Biochemist: A phenylalanine sits on a loop of our target, between a proline and a glycine, with a helical minibinder lying against it. The target is a DUF6265 domain-containing protein from Sphingomonadaceae.

Target sequence: MRIIILGLAGLLSASPLAAADSPESPRWMTGAWEQNRPEGQWADEYWTPPRGGLMIGAARIGKGDKAVVFEHMRIIRRDDGTLVFLAQPFGRPAVEFPTVDAGSTMIEFANPAHDYPQRIRYWREGDRLKARISRMDGSQAEEWDYGPMGGATPAQARPR

Starting binder: MYWFLNFIINFFKDVKDSLDVIKEVFENFMSIDDFSKEEAKEVYAKFMKTLKEMMEDADDEEKEEIKEVMEELEEIFEEKLKNQ

In silico complex, binder last:
Amino acid sequence: MRIIILGLAGLLSASPLAAADSPESPRWMTGAWEQNRPEGQWADEYWTPPRGGLMIGAARIGKGDKAVVFEHMRIIRRDDGTLVFLAQPFGRPAVEFPTVDAGSTMIEFANPAHDYPQRIRYWREGDRLKARISRMDGSQAEEWDYGPMGGATPAQARPR
Amino acid sequence: MYWFLNFIINFFKDVKDSLDVIKEVFENFMSIDDFSKEEAKEVYAKFMKTLKEMMEDADDEEKEEIKEVMEELEEIFEEKLKNQ
């Protein structure tokens, strides 16, 4: 029974529907996001709202008071209506990942010709922003589980 | 332990001019004060594995450049272990 389900998922991902070619820009990714692990490893990520066919992002990863990695990213709408994720770690030439799947709170980009990653997925779970990168078959997956930056306990909140 | 290692190491391994980035990231790791011997060994092994794989497909000039980076990483790693 579970084998049949896997076959159906593959067929759906291959659909040439116009919605897969012109998804809405993922406005639900907008914000400042952070993840802190118990051993002091951290990551943060920032995204602008979409405007003019463009979202601008940045990310950092580190431990304690040291940043180890930084990356600039863009999500751009091409003239043909498709969305493309541009990954640009350390200011080096960007690698492009076209959209391959999209929903109201999920989007996935892929580039099978890139060595690693080949798939980049973002989605929302409640107030969290989740991300996953992997090979095309899902192997070597790495995940981020972000909350809103400064999302401390309610007692910390100081509305103004 | 470091859930992002495949991303950072493997993103650059097919780009010869990215050796400087690989070295910079490794130096950043080894400069972390609260970085256990276990963490340092895991990172070192992953970086060295990637560099060895790049060596297999490299031309003679690239092999020399990769070997120099491997030697630099080894020196940095050994110094980190001494200062634990």

Structural biologist: That is the target's Phe90. The binder's first two helices meet this loop and the neighbouring strands. Every structure and change in binding here comes from computation, with none measured experimentally.

Biochemist: How does the binder swap F35M fare?

Structural biologist: It is about level by the score. Phe35, in a binder loop, only grazes the target's Lys63, and methionine makes no lasting contact, so little seems to be at stake. The starting design remains the incumbent.

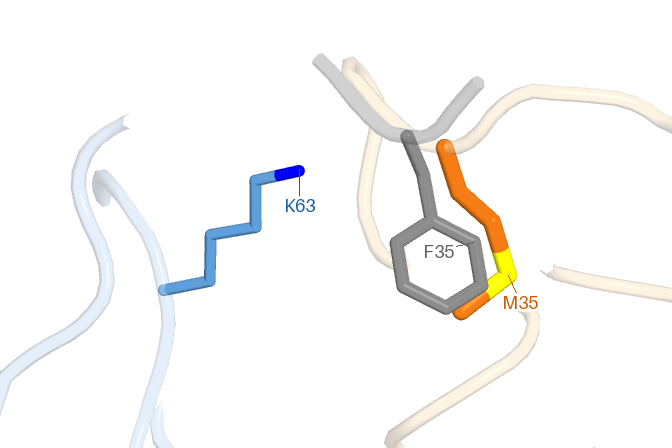
F35M near the target's Lys63, with the old side chain gray, the new one orange and target residues blue. In every panel, a dashed line is a polar contact in that particular model; some don't hold up in repeat predictions, and the text doesn't count them.

Biochemist: What about M1T, at the amino terminus?

Structural biologist: Predicted binding is essentially unchanged, so Met1 stays. It brushes the target's Glu39 and Gln41, whereas Thr1 makes a backbone hydrogen bond to Gln41. Backbone bonds from the binder's Asn6 and Phe7 to the target's Glu142 disappear, perhaps cancelling that gain.

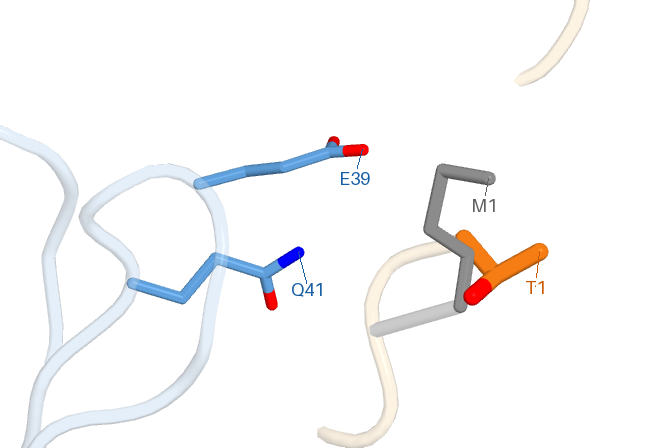
M1T beside the target's Glu39 and Gln41.

Biochemist: And F11L, in the first helix?

Structural biologist: That variant is predicted to bind more weakly. Phe11 nestles among the target's Ala87, Pro89, Val95, His114 and Pro117, while leucine reaches only Pro89. It is still hydrophobic, but probably too small for this pocket.

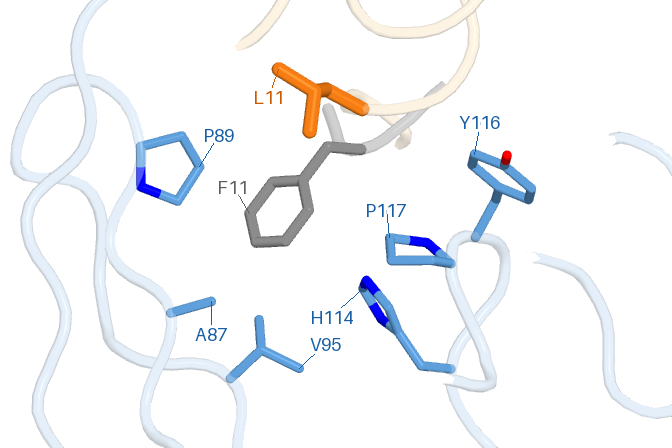
F11L among the target's Ala87, Pro89, Val95, His114 and Pro117.

Biochemist: What does V21Q do in the second helix?

Structural biologist: It is far inferior by the score. Val21 rests against the target's Phe90 and Arg92; glutamine keeps only Phe90, and binder contacts with the target's Glu142 also go. A longer, polar side chain likely suits this nonpolar spot poorly.

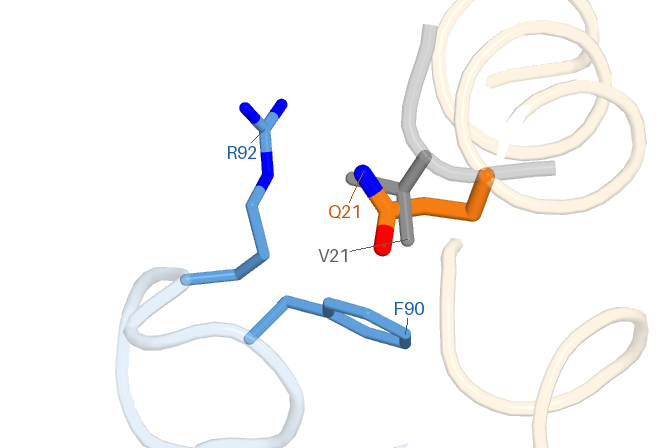
V21Q with the target's Phe90 and Arg92.

Biochemist: Back in the first helix, what of F7L?

Structural biologist: The score hardly moves, and Phe7 stays. It touches the target's Pro89 and Ile133, with a backbone bond to Glu142. Leucine trades those for the target's Tyr116, which may compensate.

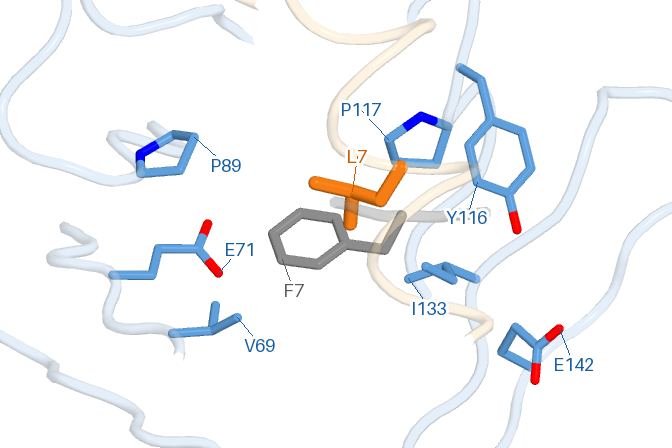
F7L amid the target's Pro89, Tyr116, Ile133 and Glu142.

Biochemist: How about F11M?

Structural biologist: Weaker binding is predicted. Like leucine, methionine retains the target's Pro89 and loses the rest of the pocket. A flexible chain apparently cannot replace the broad, flat ring.

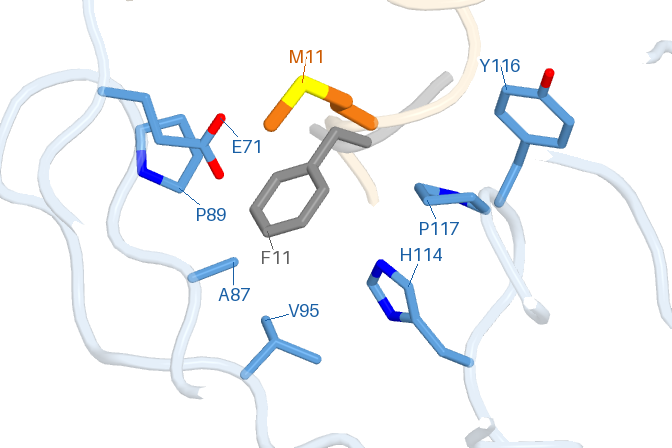
F11M with the target's Ala87, Pro89, Val95, His114 and Pro117.

Biochemist: And its neighbour, with F12V?

Structural biologist: This variant is inferior by the score. Phe12, just past the first helix, lies against the target's Pro89, Phe90 and Arg92. Valine merely skims Arg92, presumably being too short to cover that loop.

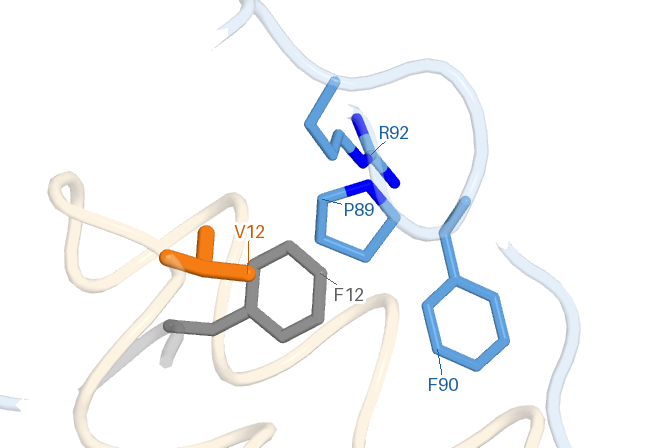
F12V by the target's Pro89, Phe90 and Arg92.

Biochemist: What happens with E39P, in the third helix?

Structural biologist: It roughly ties with the incumbent, which stands. The binder's Glu39 forms a salt bridge with the target's Lys63 but also sits near the target's own Glu39. Proline engages neither, so losing an attraction and a repulsion together may even out.

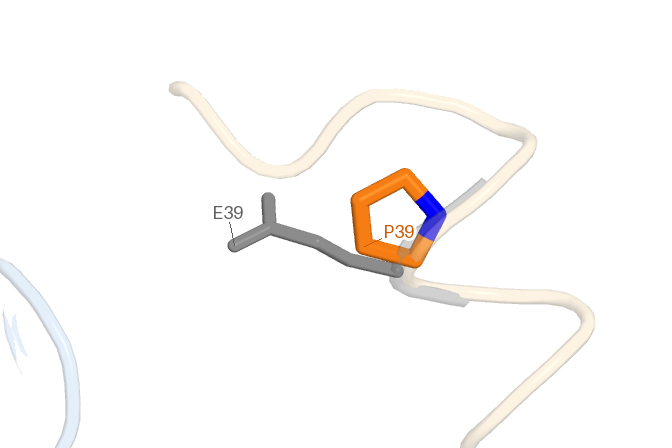
E39P, with the old binder laid onto the new pose and no target residue close enough to draw.

Biochemist: What about V25W, in the second helix?

Structural biologist: It is far inferior by the score. Val25 sits against the target's Phe90, and with tryptophan there the complex cannot be modelled reliably. The large ring may not fit, but that is a guess without trustworthy contacts.

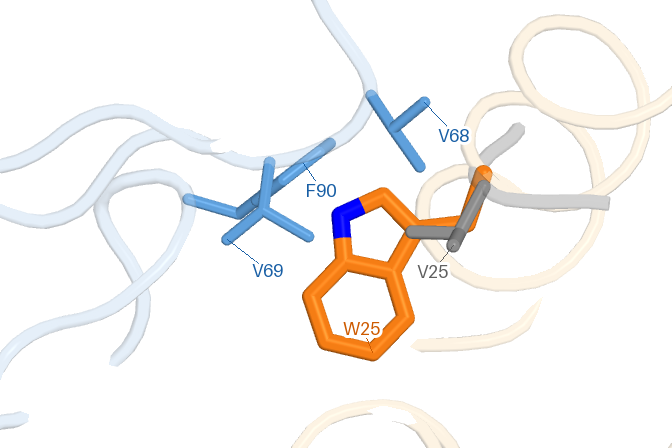
V25W near the target's Val68, Val69 and Phe90.

Biochemist: And F35L?

Structural biologist: It is predicted to bind more tightly and becomes the incumbent. Leucine only grazes the target's Lys63, as phenylalanine does, so its own contacts don't explain the gain. Elsewhere, the binder's Lys13 gains a hydrogen bond to the backbone of target Ala113 and contact with Asp115, while the binder's Asp34 loses its backbone bond to Lys63. The effect may be indirect.

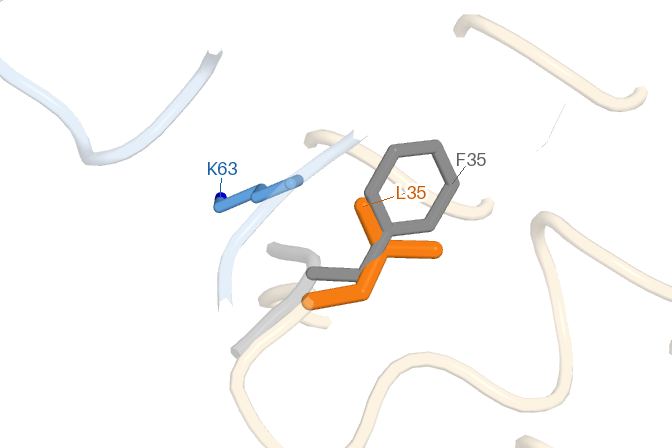
F35L next to the target's Lys63.

Biochemist: With Leu35 carried forward, what does F11Y do?

Structural biologist: It is inferior to the incumbent by the score. Tyrosine keeps the target's Pro89 and Pro117 but loses Ala87, Val95 and the backbone bond that Phe11 now makes to His114. The added hydroxyl may stop the ring from settling into a largely nonpolar pocket.

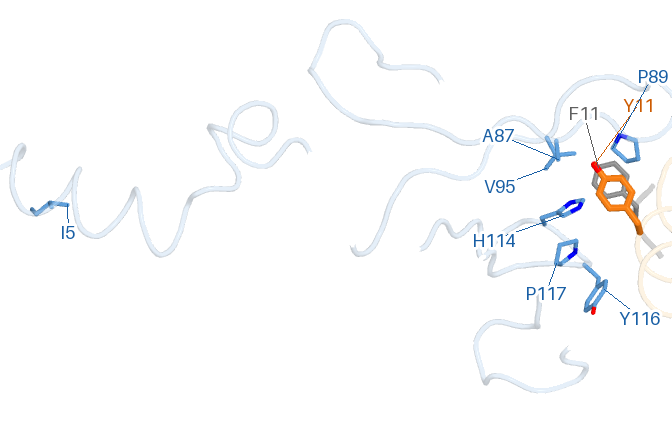
F11Y among the target's Ala87, Pro89, Val95, His114 and Pro117.

Biochemist: And the same swap earlier in that helix, F4Y?

Structural biologist: The prediction is weaker binding. Phe4 covers the target's Ile61, Val68 and Val69. Tyrosine keeps Ile61 but leaves the valines for Ala43, Trp144 and a backbone bond to Glu142. Those new contacts apparently don't repay the move.

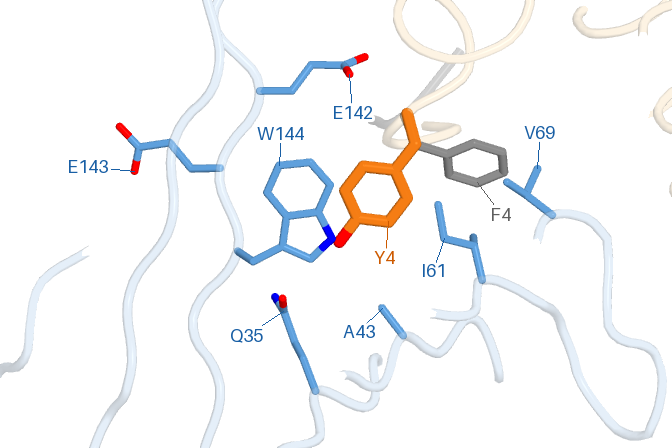
F4Y with the target's Ala43, Ile61, Val69, Glu142 and Trp144.

Biochemist: What about D34N, in the loop after the second helix?

Structural biologist: It is predicted to bind much more weakly. Either residue just brushes the target's Lys63, so local contacts don't account for the size of the drop. Removing a negative charge near that lysine could matter, and distant hydrogen bonds to the target's Ala113, His114 and Glu143 vanish too.

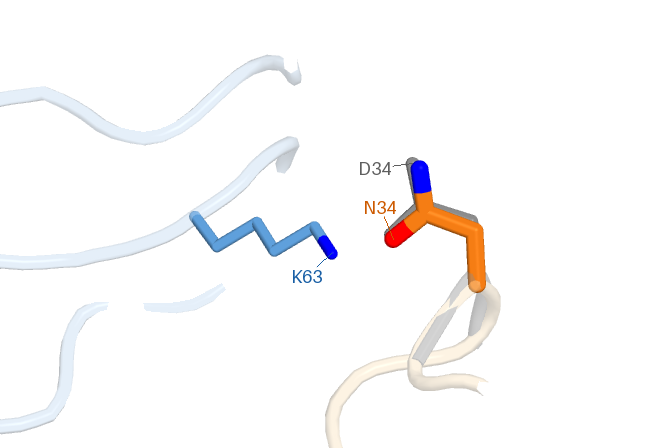
D34N beside the target's Lys63.

Biochemist: Next door, how does L35K compare?

Structural biologist: The score makes it inferior. Lysine, like leucine, has only glancing contact with the target's Lys63. A positive charge there may be unwelcome, and the binder's Trp3 also loses its hydrogen bond to the backbone of target Glu143.

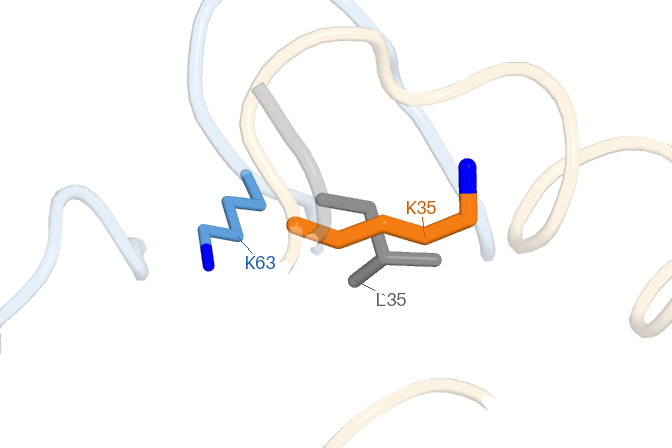
L35K near the target's Lys63.

Biochemist: And F4W?

Structural biologist: Much weaker binding is predicted. Tryptophan keeps the target's Ile61, Val68 and Val69 and adds a hydrogen bond to Gln41. However, the binder's Trp3, Asn6 and Phe7 lose their links to the target's Ile61, Tyr116 and Glu142, respectively. As with tyrosine, extra bulk may disturb how this helix sits.

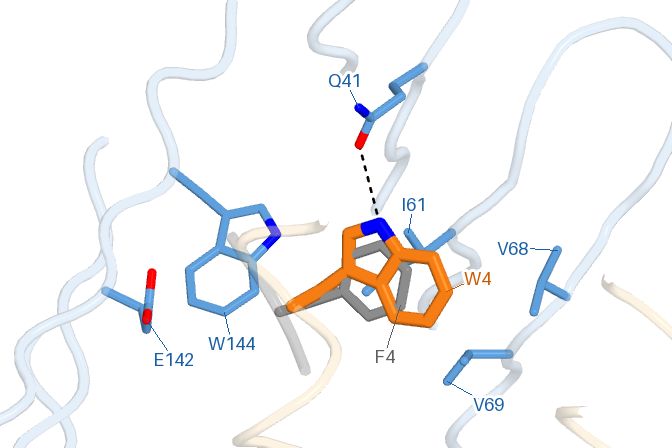
F4W with the target's Gln41, Ile61, Val68 and Val69.

Biochemist: What does D20E do in the second helix?

Structural biologist: It comes out inferior by the score. Asp20 forms a salt bridge with the target's Arg92, while glutamate finds no stable partner. The charge is the same, so the longer chain probably misplaces it.

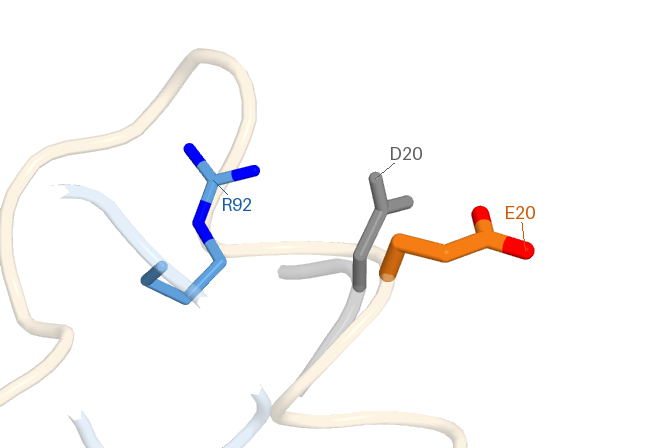
D20E beside the target's Arg92.

Biochemist: And F7W?

Structural biologist: This variant is superior by the score and takes over as incumbent. Tryptophan preserves the contacts with the target's Pro89 and Ile133 and the backbone bond to Glu142, and extends to Val69, Glu71, Tyr116 and Pro117. It seems to fill room that phenylalanine and leucine each occupy only partly.

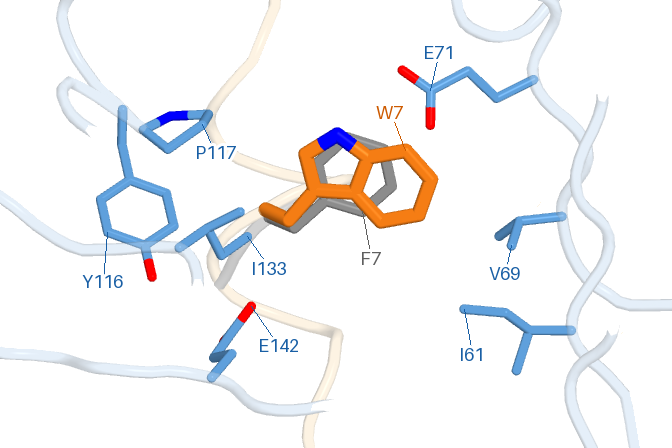
F7W amid the target's Val69, Glu71, Tyr116, Pro117, Ile133 and Glu142.

Biochemist: Which design is best overall?

Structural biologist: The one carrying F35L and F7W. It is far superior to the start by the score, and its interface is predicted with confidence.

Final binder: MYWFLNWIINFFKDVKDSLDVIKEVFENFMSIDDLSKEEAKEVYAKFMKTLKEMMEDADDEEKEEIKEVMEELEEIFEEKLKNQ

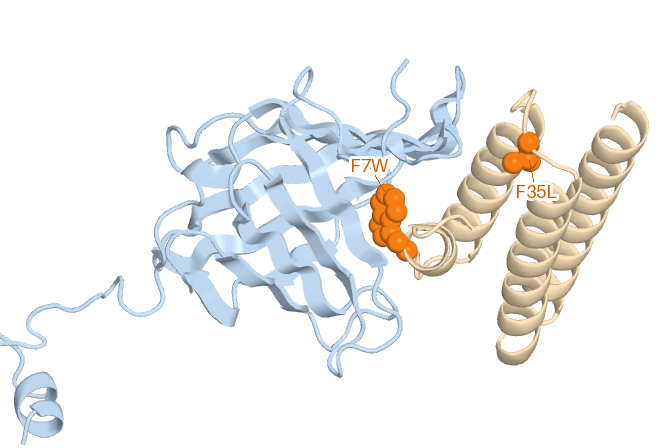
The final complex, with the target pale blue, the binder pale orange and the changed side chains as orange spheres.

Biochemist: So what does this target want from a binder?

Structural biologist: The predictions favor aromatic side chains in and around the binder's first helix, each sized to its site. Tryptophan suits position 7, between the target's Val69, Tyr116 and Ile133. Phenylalanine suits position 4 over the target's Ile61 and Val69, position 11 in the pocket by Pro89 and Val95, and position 12 against Pro89 and Arg92. The binder's Trp3 also lies in the interface, though no swap tests it.

In the second helix, they favor compact valines at 21 and 25 against the target's Phe90, and aspartate at 20 for its Arg92. Near the target's Lys63, they favor Asp34 and Leu35 in the binder, for less clear reasons. Binder positions 1 and 39 tolerate the swaps tried.

They argue against tyrosine at 4 or 11, tryptophan at 4 or 25, and smaller nonaromatic residues at 11 or 12. Also avoid glutamine at 21, lengthening Asp20, neutralizing Asp34 or placing lysine at 35.